User: The target is a rubredoxin-like domain-containing protein from Weeksellaceae.

Target sequence: MIEYNCRVCGFNIFPDEFWEDESPTYLICPCCGCESGNDDYKIDSIKQYRDIWISKGAKWFNPKEIPEDWHLEEQLEKIPTKFR

Starting nanobody, numbered sequentially like the target: EVQLLESGGGLVQPGGSLRLSCAASGRTYRIRLMGWFRQAPGKGREFVATIFVKGGTTYYGDSVKGRFTISRDNSKNTAYLQMNSLRAEDTAVYYCAAGNVNPDDSYDPEKYEYWGQGTQVTVSS

The two are predicted to dock like this:
Amino acid sequence: MIEYNCRVCGFNIFPDEFWEDESPTYLICPCCGCESGNDDYKIDSIKQYRDIWISKGAKWFNPKEIPEDWHLEEQLEKIPTKFR
Amino acid sequence: EVQLLESGGGLVQPGGSLRLSCAASGRTYRIRLMGWFRQAPGKGREFVATIFVKGGTTYYGDSVKGRFTISRDNSKNTAYLQMNSLRAEDTAVYYCAAGNVNPDDSYDPEKYEYWGQGTQVTVSS
């Protein structure tokens, strides 16, 4: 299973990948800053990272990467169910 | 599809200072480490310094520890190399390098996918 959506915040980096099956790519989500394989391998770690990121205002790790017309609520809906 | 734009460099006397800059553009989330290697005439590429884009952990080559400082401005996707107490042996072409590199391989130029054009630094009395 190839994962294009950040497990923490739902940001899609297609055609790049955060995970290939059980193998992380170690790419850093430009939105929440989550590093594949280091911050997102356990559900508890994913939820903790997300809660902290949201509590700090859900700011972009790479502000130059913010898409036009970006909305946090819409992006969070893209988080796969098993990682919510 | 990452591009590295380098600036800085030049001619300086021993004991002097220079600051190099390297700005990344494109798919910058592919960059885990950013840094510099240098190549003197007739030599291979020597590891100078790298910085993790997340958290800011830094690594330095033995020959530059204490004299060079690497830093990064995340909002500009730009790394900086402050070179102090320059010596004649620091004379080289300095190449910005970046990629999705394992920390344990930070010293290995073959692990970096993206490279700048190089900037000449000359330290001469």

All structures and binding effects discussed here are computed, not measured.

What does p.Gly26Pro do to the nanobody?

Expert: It is expected to reduce affinity, so the starting design stays. Gly26, in CDR1, only grazes the target's Glu65, yet with proline the complex cannot be modelled reliably. The rigid ring may restrict a backbone shape this loop needs.

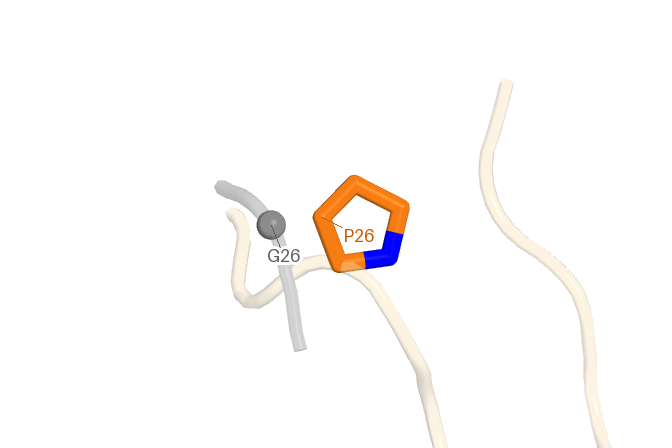
The site of p.Gly26Pro, with no target residue near enough to draw; close-ups show old side chains in gray, new ones in orange and target residues in blue. The close-ups each come from a single predicted structure, whose polar contacts are dashed; the text counts only contacts that most of the models share.

User: What about p.Phe52Tyr in CDR2?

Expert: This substitution is expected to enhance affinity and is carried forward. Phenylalanine has no stable contact, whereas tyrosine's hydroxyl hydrogen-bonds to the target's Glu35, which probably explains the gain. The binder's Tyr29 also gains a backbone hydrogen bond with target Ile28, and its Arg30 packs against target Leu27, though framework Asn74 loses its bond to the backbone of target Phe61.

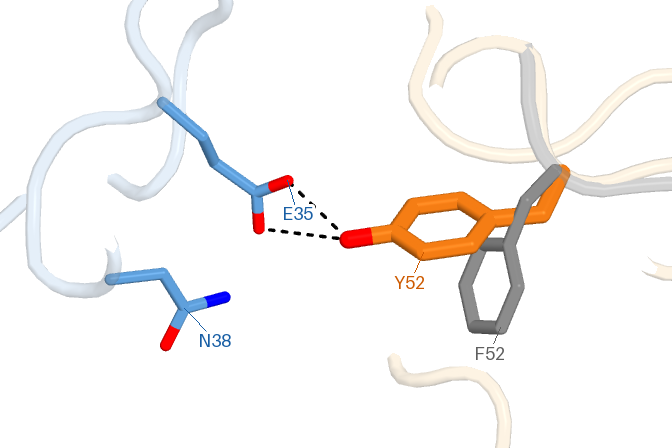
Position 52 in p.Phe52Tyr, with target Glu35 and Asn38.

User: And p.Asp108Asn in CDR3?

Expert: Predicted affinity is essentially unchanged, and the substitution is not kept. Neither side chain holds a contact with the target, so removing the charge here seems to matter little.

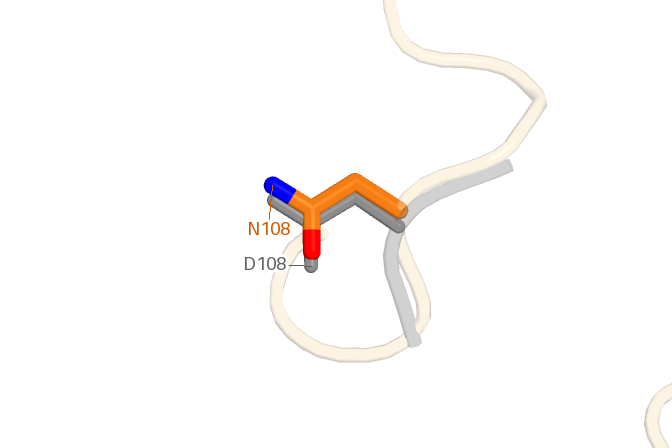
The site of p.Asp108Asn, with no target residue close enough to draw.

User: How does p.Gly26Asn/p.Tyr52Pro compare with the best design so far?

Expert: It is expected to reduce affinity sharply. Neither new residue engages the target, and the hydrogen bond from position 52 to target Glu35 disappears, despite new contacts elsewhere with target Phe61 and Glu65. Proline could also distort CDR2, but the two substitutions' effects cannot be separated.

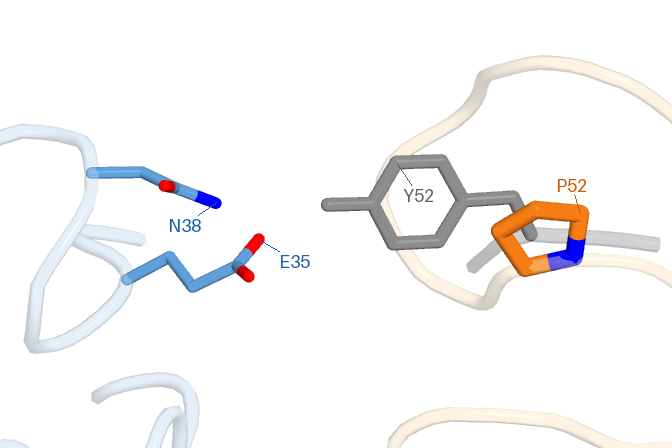
The p.Tyr52Pro substitution beside target Glu35 and Asn38.

User: What happens with p.Thr28His/p.Arg32Leu?

Expert: A large drop in affinity is expected, and no dependable binding arrangement emerges. In the best design so far, CDR1's Thr28 hydrogen-bonds to target Glu65, while its Arg32 lies against target Tyr26 and forms a salt bridge with Glu35. Leucine cannot replace that charge pairing, although histidine may contribute to the loss too.

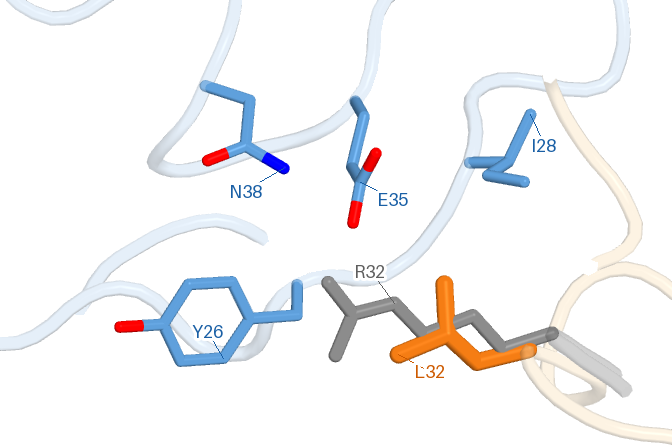
The p.Arg32Leu substitution with target Tyr26, Ile28, Glu35 and Asn38.

User: What is the prediction for p.Arg30Tyr?

Expert: It is expected to reduce affinity. Arg30 in CDR1 forms a salt bridge with target Asp16 and rests on Leu27. Tyrosine packs and hydrogen-bonds with Asp16, but a neutral side chain probably suits that carboxylate less well. The binder's Thr28 also loses its bond to target Glu65, and its Tyr29 loses contacts with target Ile13 and Ile28.

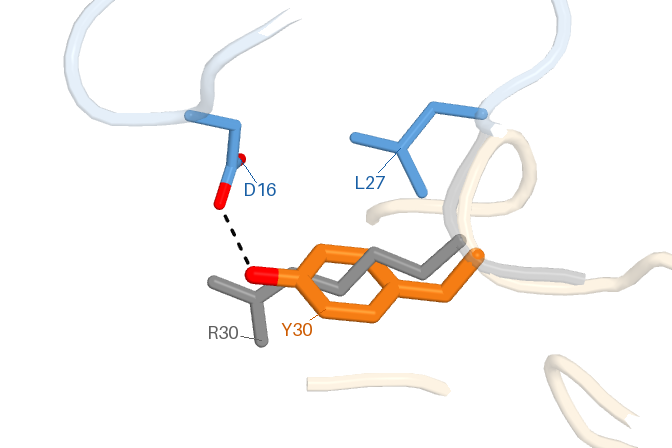
Position 30 in p.Arg30Tyr, with target Asp16 and Leu27.

User: And p.Lys54Val in CDR2?

Expert: This is expected to reduce affinity greatly, leaving no trustworthy model of the complex. Lys54 makes a salt bridge with target Asp39 and hydrogen-bonds to the target's Tyr49 and Gly33 backbone. Short, nonpolar valine has neither the reach nor the charge for this, suggesting that the lysine is an anchor.

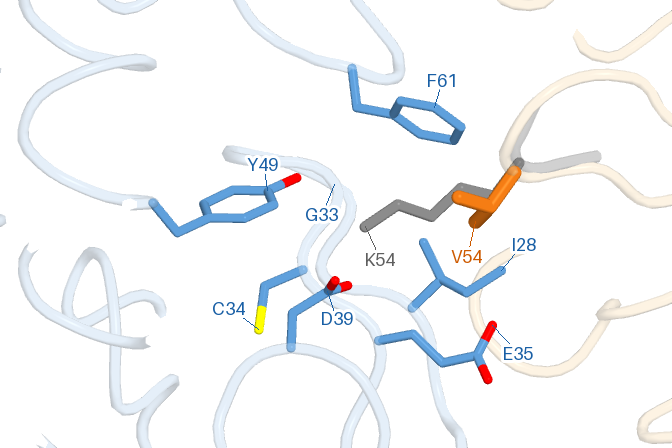
The p.Lys54Val substitution among target residues including Gly33, Asp39 and Tyr49.

User: How does p.Tyr52Gln fare?

Expert: Affinity is expected to fall, so Tyr52 stays. Glutamine can donate hydrogen bonds, but it makes no lasting contact here, perhaps being too short to reach target Glu35. The binder's Thr28 loses its bond to target Glu65, and new contacts from its Val53 to target Ile28 and Phe61 apparently do not compensate.

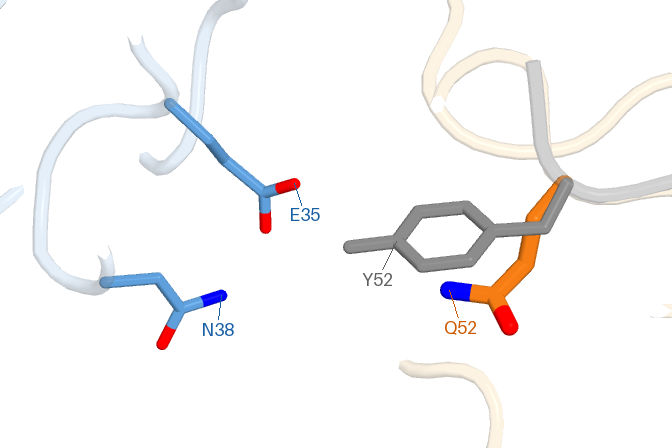
The p.Tyr52Gln substitution near target Glu35 and Asn38.

User: What about p.Thr28Asp/p.Arg32Pro?

Expert: The pair is expected to reduce affinity severely, and the binder's placement becomes uncertain. Aspartate brings negative charge to a position that bonded with target Glu65, while proline removes the arginine that met target Glu35 and Tyr26. Either could be responsible.

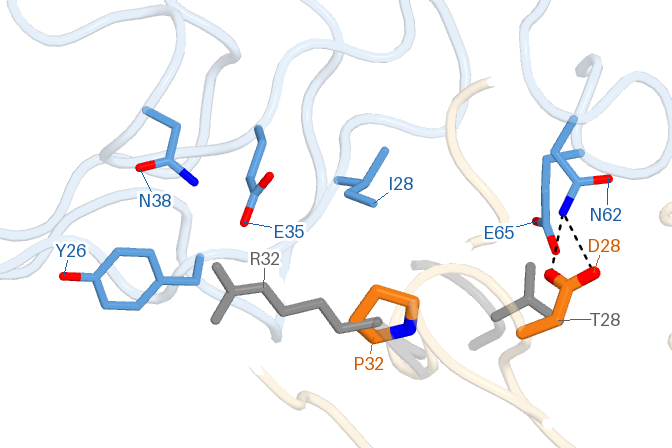
The p.Thr28Asp/p.Arg32Pro substitutions with target residues including Tyr26, Glu35 and Glu65.

User: What does p.Tyr29Met/p.Tyr52Arg do?

Expert: It is expected to enhance affinity and becomes the best design so far. In CDR1, Met29 keeps tyrosine's packing against target Ile13 and Pro30 and its backbone bond to Ile28, but gives up contacts with Asp16 and Leu27. Arg52 replaces the hydrogen bond to target Glu35 with a salt bridge. The binder's Arg27 gains a bond to the backbone of target Ile13, while its Thr28 loses the one to target Glu65. This design alone cannot show which substitution helps.

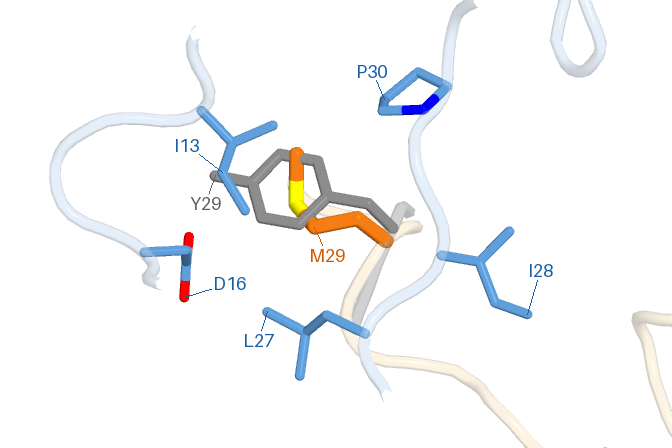
The p.Tyr29Met substitution with target Ile13, Asp16, Leu27, Ile28 and Pro30.

User: And p.Ile31Val/p.Arg52Tyr/p.Ser106Asn?

Expert: Together they are expected to enhance affinity, and all three are kept. Tyr52 trades the salt bridge for a hydrogen bond and packing against target Glu35. In CDR1, Val31 only brushes target Ile28, as isoleucine does, and CDR3's position 106 has no stable contact either way. The binder's Thr28 regains target Glu65 and its Met29 meets target Asp16, while a few other contacts fade. No single substitution can take the credit, but position 52 seems not to require a charge.

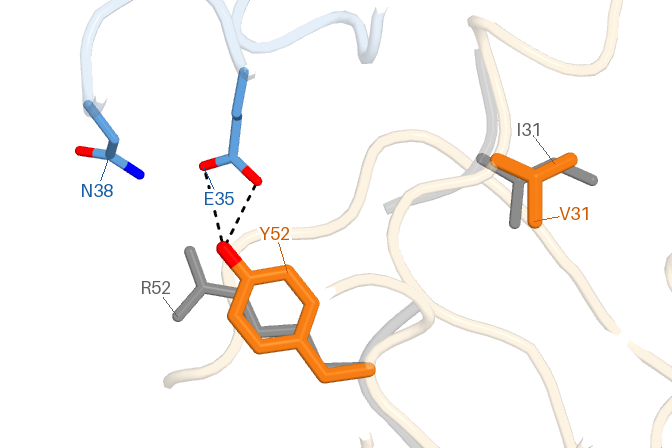
The p.Ile31Val/p.Arg52Tyr substitutions, with target Glu35 and Asn38.

User: What is the effect of p.Met29Tyr on that design?

Expert: It is expected to reduce affinity substantially. Tyrosine touches the same target residues as methionine and even adds a hydrogen bond to Asp16, so its own contacts do not explain the loss. However, the binder's Arg27 loses its bonds to the backbone of target Ile13 and Phe14. Flexible methionine may let CDR1 settle in a way the bulky ring does not.

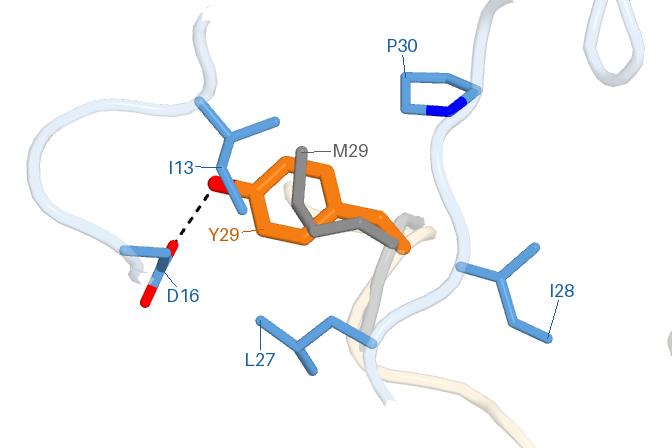
Position 29 in p.Met29Tyr, with target Ile13, Asp16, Leu27, Ile28 and Pro30.

User: How about p.Arg27Thr in CDR1?

Expert: Lower affinity is expected, and Arg27 stays. Arginine forms a salt bridge with target Asp16 as well as those backbone bonds to Ile13 and Phe14. Threonine hydrogen-bonds to target Glu65 instead. That bond and gains elsewhere, including one from the binder's Tyr52 to target Asn38, seem not to make up for the long, charged side chain.

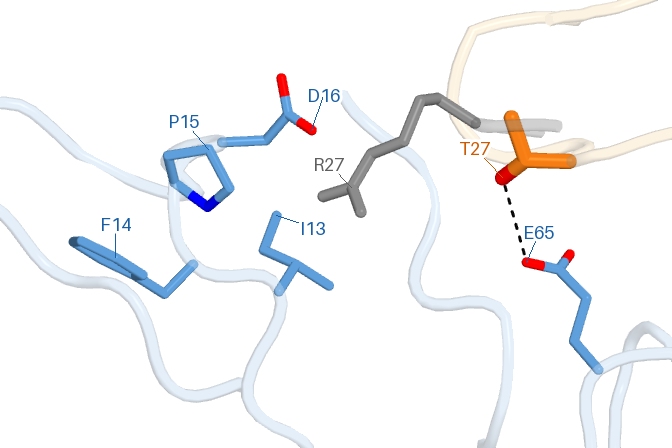
The p.Arg27Thr substitution with target Ile13, Phe14, Pro15, Asp16 and Glu65.

User: What follows from p.Met29Tyr/p.Val53Ala?

Expert: This design is expected to reduce affinity markedly. With Tyr29, the binder's Arg27 again loses both bonds to the target backbone. In CDR2, Val53 sits against target Phe61, whereas the smaller alanine only skims Phe61 and Ile28. Since p.Met29Tyr alone already brings a large predicted loss, alanine's share is unclear.

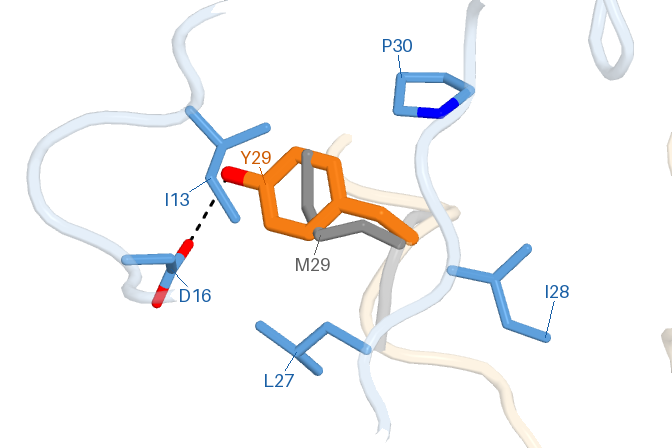
The p.Met29Tyr substitution in this pair, with target Ile13, Asp16, Leu27, Ile28 and Pro30.

User: And p.Arg30Met/p.Val53Ile?

Expert: A steep decline in affinity is expected. Ile53 packs against target Ile28 as well as Phe61, but Met30 abandons the salt bridge with target Asp16 and rests on Leu27. The binder's Arg27 loses its backbone partners, and its Met29 loses target Asp16. The missing charge is a plausible cause, consistent with p.Arg30Tyr, though isoleucine may contribute.

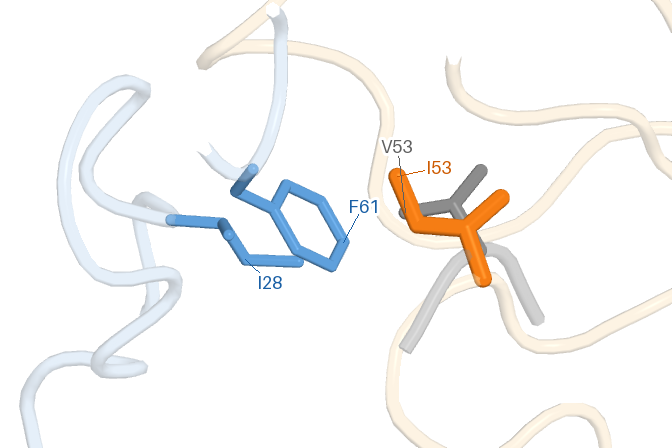
The p.Val53Ile substitution beside target Ile28 and Phe61.

User: What about p.Arg27Gly/p.Arg30Tyr?

Expert: It is expected to reduce affinity considerably, and no credible complex is obtained. Both arginines that pair with target Asp16 are gone, and glycine has no side chain to reach the target's Ile13 and Phe14 backbone. CDR1 probably loses much of its hold on that loop.

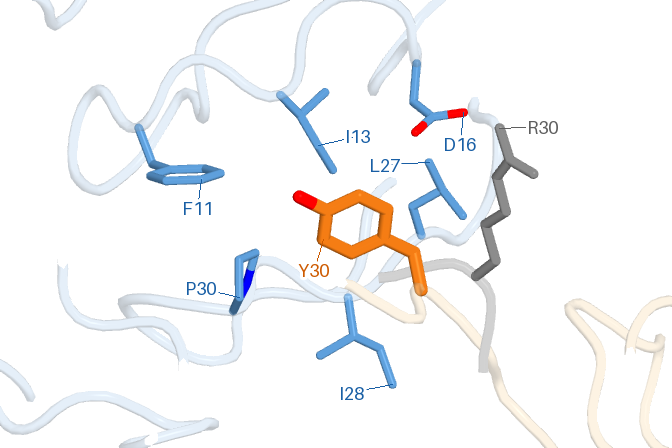
The p.Arg30Tyr substitution with target residues including Ile13, Asp16 and Leu27.

User: Which design is best overall, and what does this target want from a binder?

Expert: The best carries p.Tyr29Met/p.Ile31Val/p.Phe52Tyr/p.Ser106Asn relative to the start. It is expected to enhance affinity greatly, and its interface is modelled with confidence.

Final sequence: EVQLLESGGGLVQPGGSLRLSCAASGRTMRVRLMGWFRQAPGKGREFVATIYVKGGTTYYGDSVKGRFTISRDNSKNTAYLQMNSLRAEDTAVYYCAAGNVNPDDNYDPEKYEYWGQGTQVTVSS

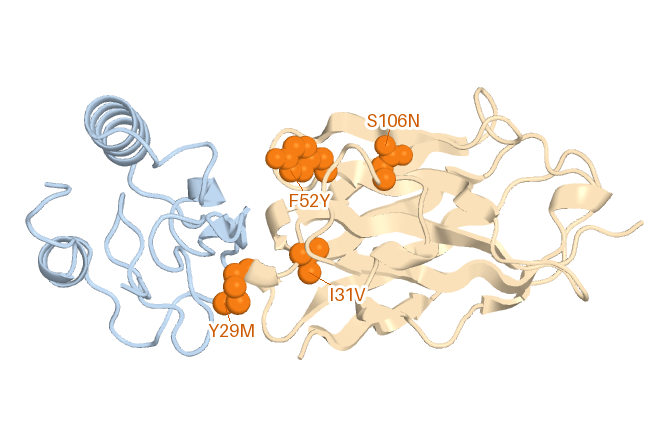
The whole final complex, with the target in pale blue, the binder in pale orange and side chains that differ from the start as orange spheres.

The predictions favor long, positively charged side chains facing the target's acidic residues: binder Arg27 and Arg30 at Asp16, Lys54 at Asp39, and Arg32 at Glu35, though Arg32 is never changed alone. Position 52 appears to need a hydrogen-bond donor that reaches target Glu35, as tyrosine and arginine do.

At binder position 29, they favor flexible, nonpolar methionine against target Ile13, Leu27 and Pro30. The binder's Thr28 bonds with target Asn62 and Glu65, and its Val53 packs against target Phe61, although neither position is varied alone. CDR1 and CDR2 carry most of the interface, with support from CDR3's Asn100 and framework Asn74 and Asn77.

The predictions argue against removing those positive charges, placing proline at 26, or putting phenylalanine or glutamine at 52. They also disfavor tyrosine at 29, where an extra hydrogen bond comes with the loss of a neighbor's contacts.